# Minibinder variants against a DUF3067 protein

The target was a DUF3067 domain-containing protein from Gloeobacterales, possibly a single domain of it: MALTGAQLHDLLQRKWGRSYDLQIFRRGERLYLQVMWRYLGQGSFALSEDQYEARLERISAYLSELGVQQQVVDFLMSTREKPRIGRAVSFALEVE

The starting design was a 90-residue minibinder: SKKRHSPQSILDILGMFNIVEEAPVFSKKVKKKLKKLKLRILKKASKKNKRKIRKLIKEAKEALKYPRDKALRIVGKVLIRLLRIVVRAS

A model of the two together, with the target as the first chain:
């Protein structure tokens, strides 16, 4: 079952109370989901609410297409880390 | 064997997602990068998949005549469909 952008946004809010930005990042031979320390509503954050929601929808769609959406849900529910300035929270994606 | 890392085509498509999300001069930059992506993906594609890829890239290029938000949504869907093709082929 696919993960929606709205579901992903809700998970971030439930986990940390912040609409953190996300990105897919490659390092070496691995792909990562990164939870960035900048968030929607922060003064330096460039995206409007609608643009943020659209970005999360796109990210959730390709996580689902890669088949890693449940890995992301499990990670977000279990991690004890929180994004901090200069230190994203990174999760290694296991793409089959 | 290297079963755990993504094929180069997946990495190329993911790089395109970052460009689409961040580009300040959206149409021009995206058009340039779509040309490069097309060439790289077609190089490794089967004959059947080449037809699908060409059609998808054309669709993305046509979308660039729309305002940024609409164009981004259409290009985003194209990139997801390209990712689907590449993942299933790898």
């Amino acid at each position: 079952m696919a993960l929606t952008g709205a579901q992903l946004h809700d998970l971030l809010q439930r986990k940390w109370g912040r609409s953190y930005d996300l990105q897919i990042f490659r390092r070496g031979e691995r792909l990562y989901l990164q939870v960035m320390w900048r968030y929607l509503g922060q003064g330096s954050f460039a995206l409007s609410e609608d643009q943020y929601e659209a970005r999360l929808e796109r990210i959730s769609a390709y996580l689902s297409e890669l088949g890693v959406q449940q890995q992301v849900v499990d990670f977000l529910m279990s991690t004890r880390e929180k994004p901090r300035i200069g230190r994203a929270v990174s999760f290694a994606l296991e793409v089959e | 064997s290297k079963k755990r890392h993504s094929p180069q085509s997946i990495l190329d498509i993911l790089g395109m997602f970052n460009i689409v999300e961040e580009a300040p001069v959206f149409s021009k930059k995206v058009k340039k990068k779509l040309k490069k992506l097309k060439l790289r993906i077609l190089k490794k594609a089967s004959k059947k998949n080449k037809r699908k890829i060409r059609k998808l890239i054309k669709e993305a290029k046509e979308a660039l005549k729309y305002p940024r938000d609409k164009a981004l949504r259409i290009v985003g869907k194209v990139l997801i469909r390209l990712l689907r093709i590449v993942v299933r082929a790898s």

The target site comprised strand residues Q23, I24, F25, R26 and L31, helix residues Q51, R55, R58, A61, Y62, E65 and L66, and loop residues G28, E29 and V95. All structures and outcomes were computed predictions, not laboratory measurements. Each round mutated the best binder so far, called the baseline.

## 1. I10F + E21Y

Both mutations lay in binder helix 1. The old residues' contacts were unknown, because the starting design could not be reliably placed on the target. The variant ranked lower, and its equally uncertain placement offered no explanation.

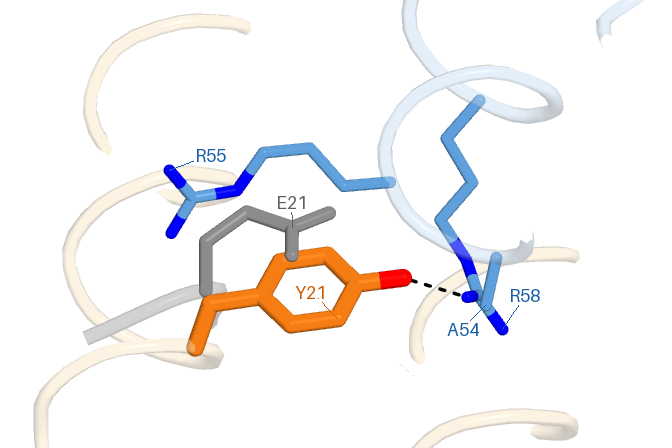
E21Y is shown near target A54, R55 and R58, with the old side chain gray, the new one orange and target residues blue. These views use one predicted model apiece and draw its polar contacts as dashes; a bond that most other predictions lack is treated as absent in the text.

## 2. I10Y + L11A + R84K

Two aliphatic residues in binder helix 1 and an arginine in helix 4 were replaced, all without known partners. The result was inferior by the score. No dependable pose emerged to show why.

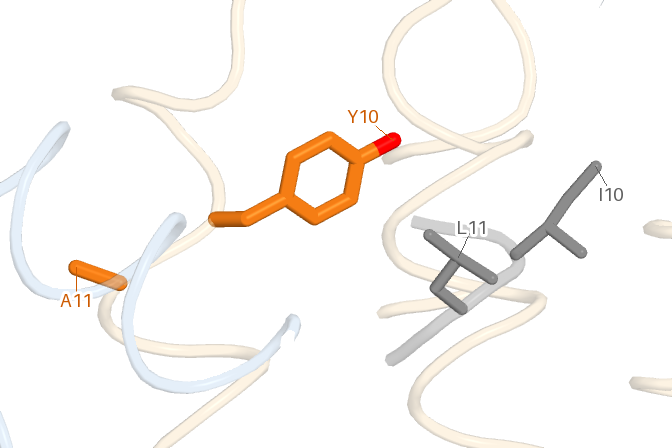
L11A and I10Y are shown with the old binder laid onto the new pose.

## 3. L11E + L14E + I80K

Charges replaced three hydrophobic residues of unknown role in binder helices 1 and 4. The combination was predicted to be harmful. Losing nonpolar surface may have mattered, but the pose remained unresolved.

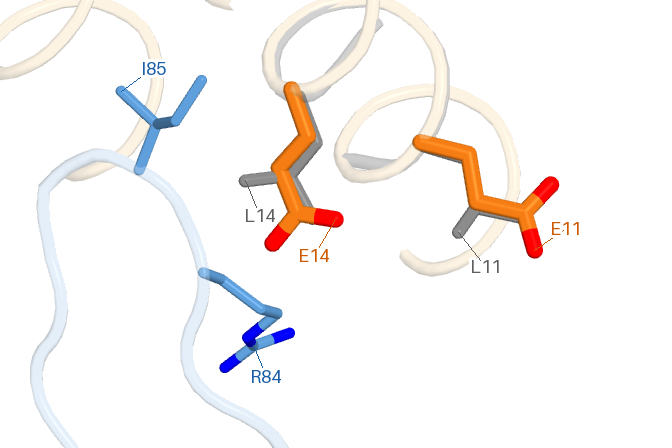
L14E and L11E appear near target R84 and I85, with the old binder laid onto the new pose.

## 4. S6I + L14V + L83K

These mutations fell in a binder loop, helix 1 and helix 4, respectively, where contacts were still undefined. The variant ranked far higher and became the baseline.

Binder I6 rested against target L31 and V95, and binder V14 against target L31, Y62 and L66. Binder K83 lay against target E65, forming a salt bridge and a hydrogen bond to its backbone. Hydrophobic packing beside a complementary charge pair probably settled the pose, although no mutation was tested alone.

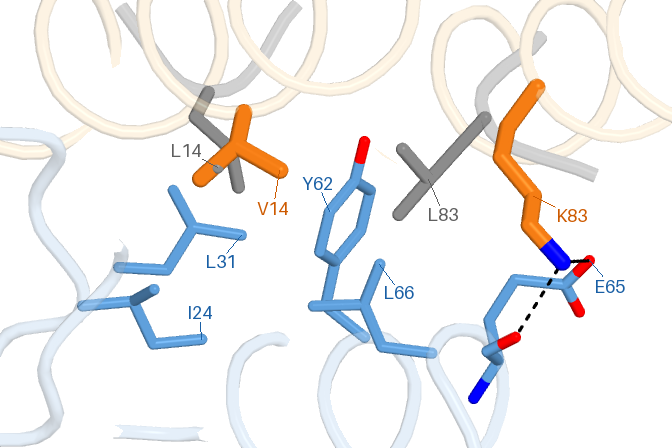
L14V and L83K are shown with target I24, L31, Y62, E65 and L66.

## 5. F17E + L79Y + I80M

Binder F17 had packed against target R58, I59 and Y62. Binder L79 had grazed target Y62, while binder I80 had met both Y62 and E65. The variant was far inferior by the score and lacked a reliable pose. Putting a carboxylate into a largely nonpolar contact was one plausible cause.

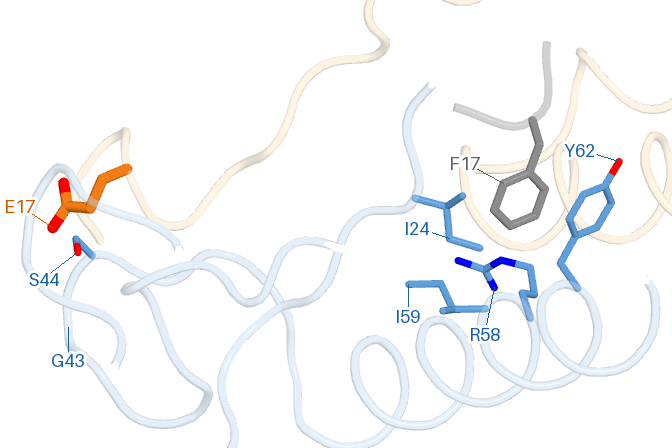
F17E appears near target R58, I59 and Y62, with the variant laid onto the earlier pose.

## 6. F17I + K83L

This round replaced the binder ring lying on target R58, I59 and Y62, and the lysine paired with target E65. The design ranked lower. Its pose changed, and neither new residue held a steady contact. Leucine's inability to form the salt bridge may have contributed.

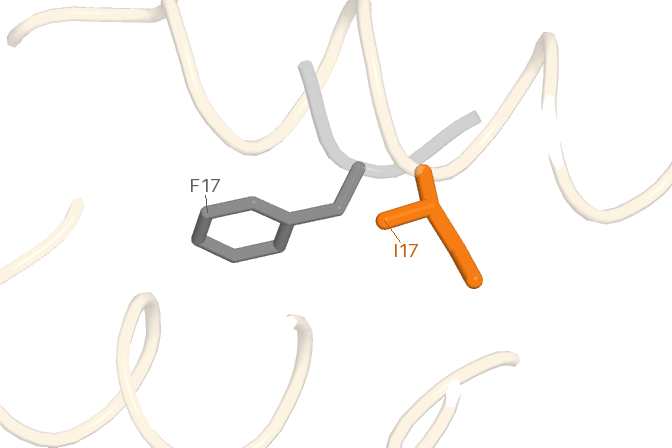
F17I is shown with the old binder laid onto the new pose.

## 7. Q8E + F17Y + N18I

Binder Q8 had brushed target R26, and binder F17 had covered target R58, I59 and Y62. Binder N18 had touched target I24 and F25, hydrogen-bonding to the I24 backbone. The set was predicted to be very harmful.

Binder E8 paired with target R26 but approached the like charge of target E29. Binder Y17 kept only target Y62, and binder I18 touched target I24 without the hydrogen bond. Hydrogen bonds to target R55 and Q23 also disappeared, suggesting that helix 1 sat less well.

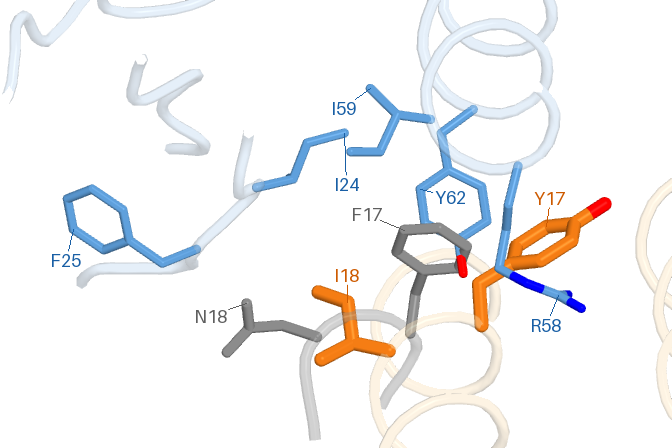
F17Y and N18I are shown with target I24, F25, R58, I59 and Y62.

## 8. L72D + I80V + R84K

In binder helix 4, L72 had contacted target R58, I80 had met target Y62 and E65, and R84 had formed a salt bridge with that glutamate. The variant ranked far lower and could not be placed confidently. Reduced hydrophobic packing along the helix was a possible reason.

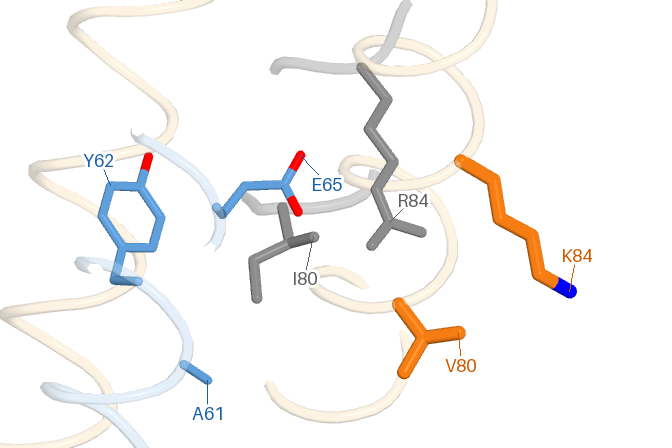
I80V and R84K appear near target A61, Y62 and E65, with the variant laid onto the earlier pose.

## 9. E22D + K83Y

Binder E22 had hydrogen-bonded to target Q23 and paired with target R55, while binder K83 had engaged target E65. By the score, the pair was markedly inferior.

Binder D22 kept the hydrogen bond, and binder Y83 leaned on target E65 and L66, but both salt bridges were gone. New packing on target Q51 and A61 apparently did not compensate.

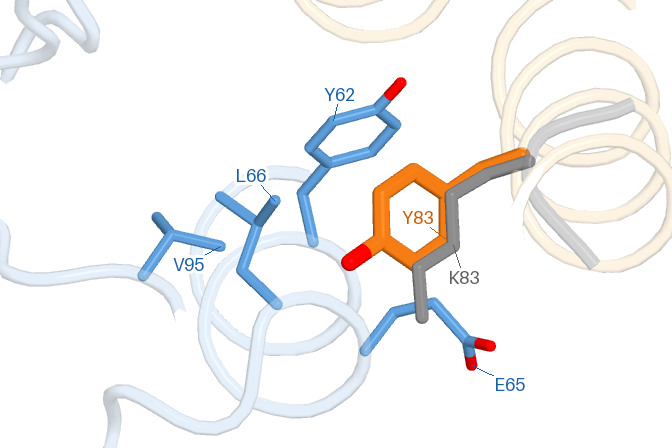
K83Y is shown with target Y62, E65, L66 and V95.

## 10. G15D + F17I

In binder helix 1, G15 had made no lasting contact, whereas F17 had rested on target R58, I59 and Y62. The variant was superior by the score and became the baseline.

Binder D15 formed a salt bridge with target R26, and binder I17 retained only target Y62. Binder E21 gained a hydrogen bond to that tyrosine and binder I80 reached target A61, although binder V14 and N18 lost some packing. The new charge pair may have helped, and the smaller isoleucine may have made room for E21. F17I had also appeared in round 6, so its own effect remained unclear.

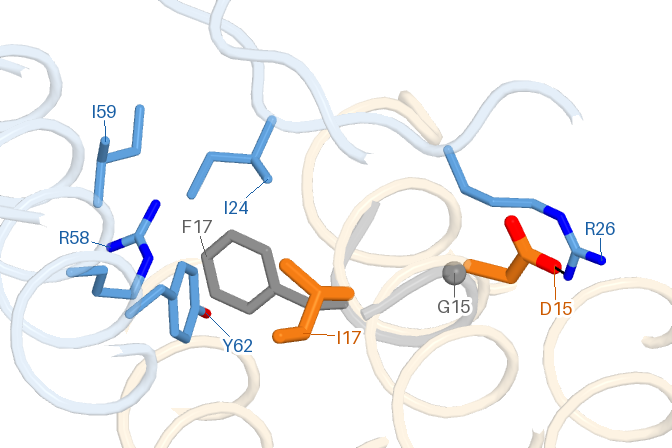
F17I and G15D are shown with target I24, R26, R58, I59 and Y62.

## 11. N18G + E21Q

Binder N18 had hydrogen-bonded to the target I24 backbone. Binder E21 had made salt bridges with target R55 and R58 and hydrogen bonds with target R55 and Y62. The mutations were predicted to be strongly harmful, and the pose became uncertain. Lost charge pairing, the missing asparagine side chain and glycine's flexibility could each have contributed.

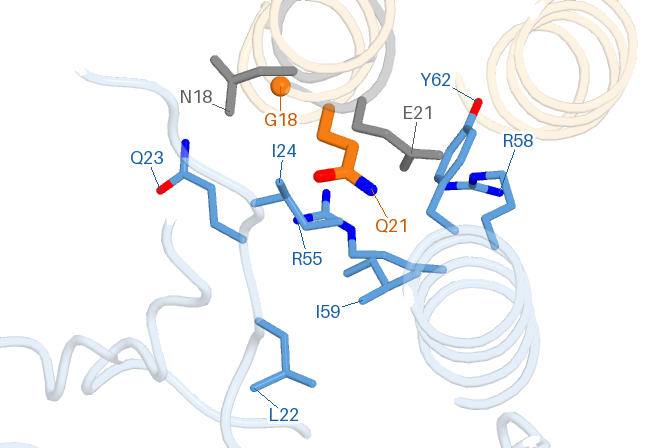
E21Q and N18G are shown with target Q23, I24, R55, R58 and Y62.

## 12. R73E + I80A

Binder R73 had only skimmed target R58, while binder I80 had spanned target A61, Y62 and E65. This design ranked far below the baseline. Binder E73 found no stable partner, A80 reached only target E65, and binder E21 and E22 lost contacts. Alanine probably left the surface underfilled.

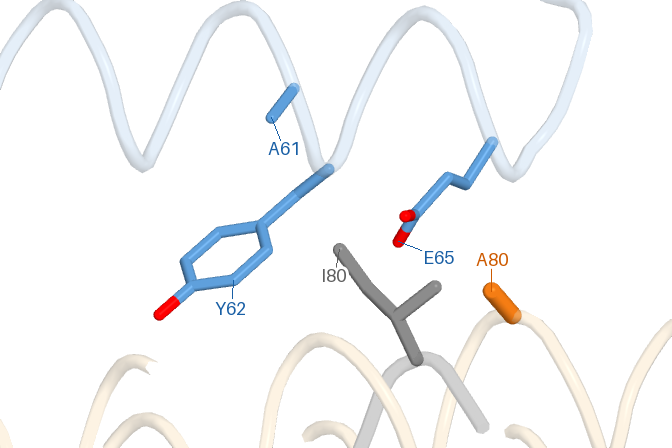
I80A is shown with target A61, Y62 and E65.

## 13. L42K + K47P + I80A

Binder L42 and K47, in helices 2 and 3, had no steady target contacts, unlike I80 on target A61, Y62 and E65. The outcome was far inferior by the score.

Binder K42 and P47 stayed off the interface, A80 again met only target E65, and binder K83 lost its salt bridge. The repeat implicated I80A, though the other mutations might have disturbed the fold.

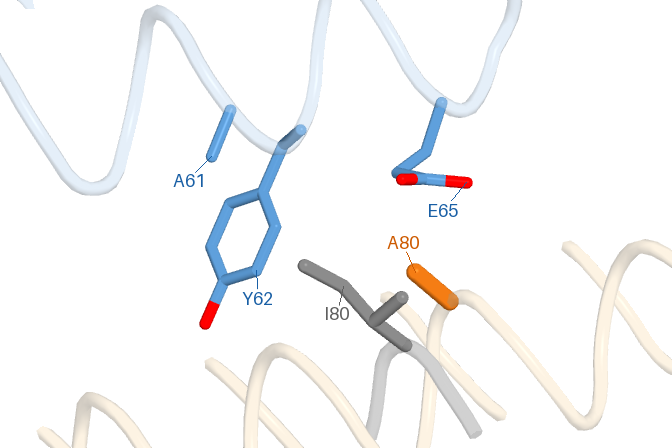
I80A appears beside target A61, Y62 and E65.

## 14. I10M + L72P

Binder I10 had scarcely reached target L66, and binder L72 had lain against target R58. The variant ranked much lower. Binder M10 packed against target L66 and binder P72 still met target R58, so contacts did not explain the result. Proline may have strained helix 4.

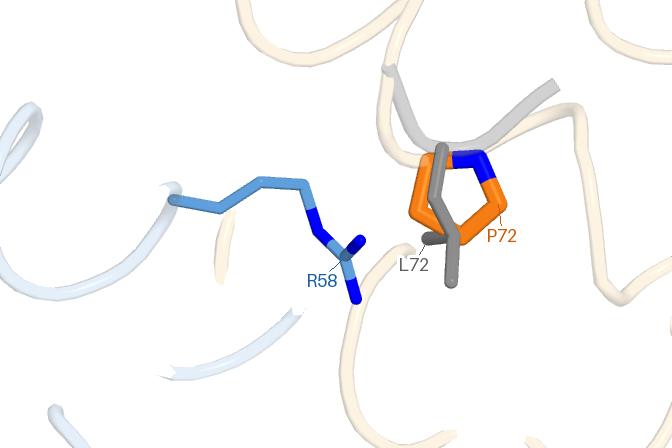
L72P is shown with target R58.

## 15. D15P + L72A + K83R

Binder D15, L72 and K83 had engaged target R26, R58 and E65, respectively. Together, the replacements were predicted to be very harmful.

Binder A72 and R83 kept their partners, but P15 merely brushed target R26. Binder E22 lost target Q23 and approached the like-charged target D21. The missing salt bridge and a proline within helix 1 were likely liabilities.

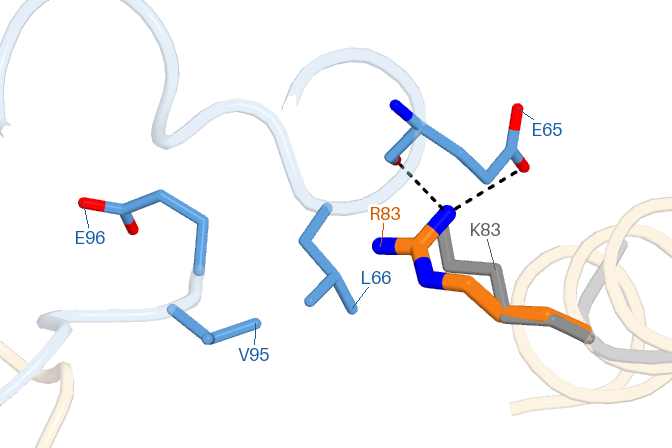
K83R is shown with target E65, L66, V95 and E96.

## 16. E21D + L72M

Binder E21 had linked target R55, R58 and Y62, with binder L72 also touching R58. The variant ranked far lower and had no trustworthy pose. Aspartate kept the charge but perhaps lacked the reach, though the methionine's effect could not be separated.

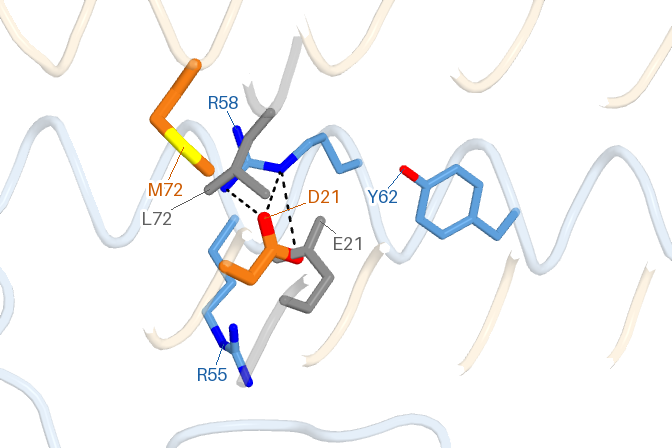
E21D and L72M are shown with target R55, R58 and Y62.

## Final design

The best design came from round 10 and carried S6I + L14V + G15D + F17I + L83K. It ranked far above the start and had a confidently predicted interface.

Its sequence was: SKKRHIPQSILDIVDMINIVEEAPVFSKKVKKKLKKLKLRILKKASKKNKRKIRKLIKEAKEALKYPRDKALRIVGKVLIRLKRIVVRAS

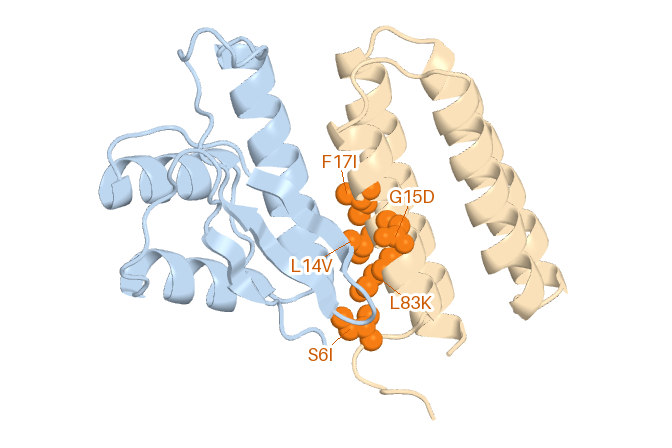
The final complex is shown with the target pale blue, the binder pale orange and side chains that differ from the start as orange spheres.

## What the predictions favored

The predictions favored an interface carried mainly by binder helices 1 and 4, with individual preferences inferred from grouped mutations. Aliphatic binder residues I6, L11 and V14 surrounded target L31, binder I17 and I80 packed against target Y62, and binder L72 met target R58.

Complementary charges flanked this packing. Binder D12 and D15 faced target R26, full-length glutamates at binder 21 and 22 faced the target R55/R58 patch, and binder K83 and R84 paired with target E65. Binder N18 and D69 added hydrogen bonds to target I24 and Q51, respectively.

The predictions disfavored combinations that shortened those glutamates, removed the charge at binder 21 or 83, replaced N18, shrank I80, placed acids at 17 or 72, or introduced proline into a helix.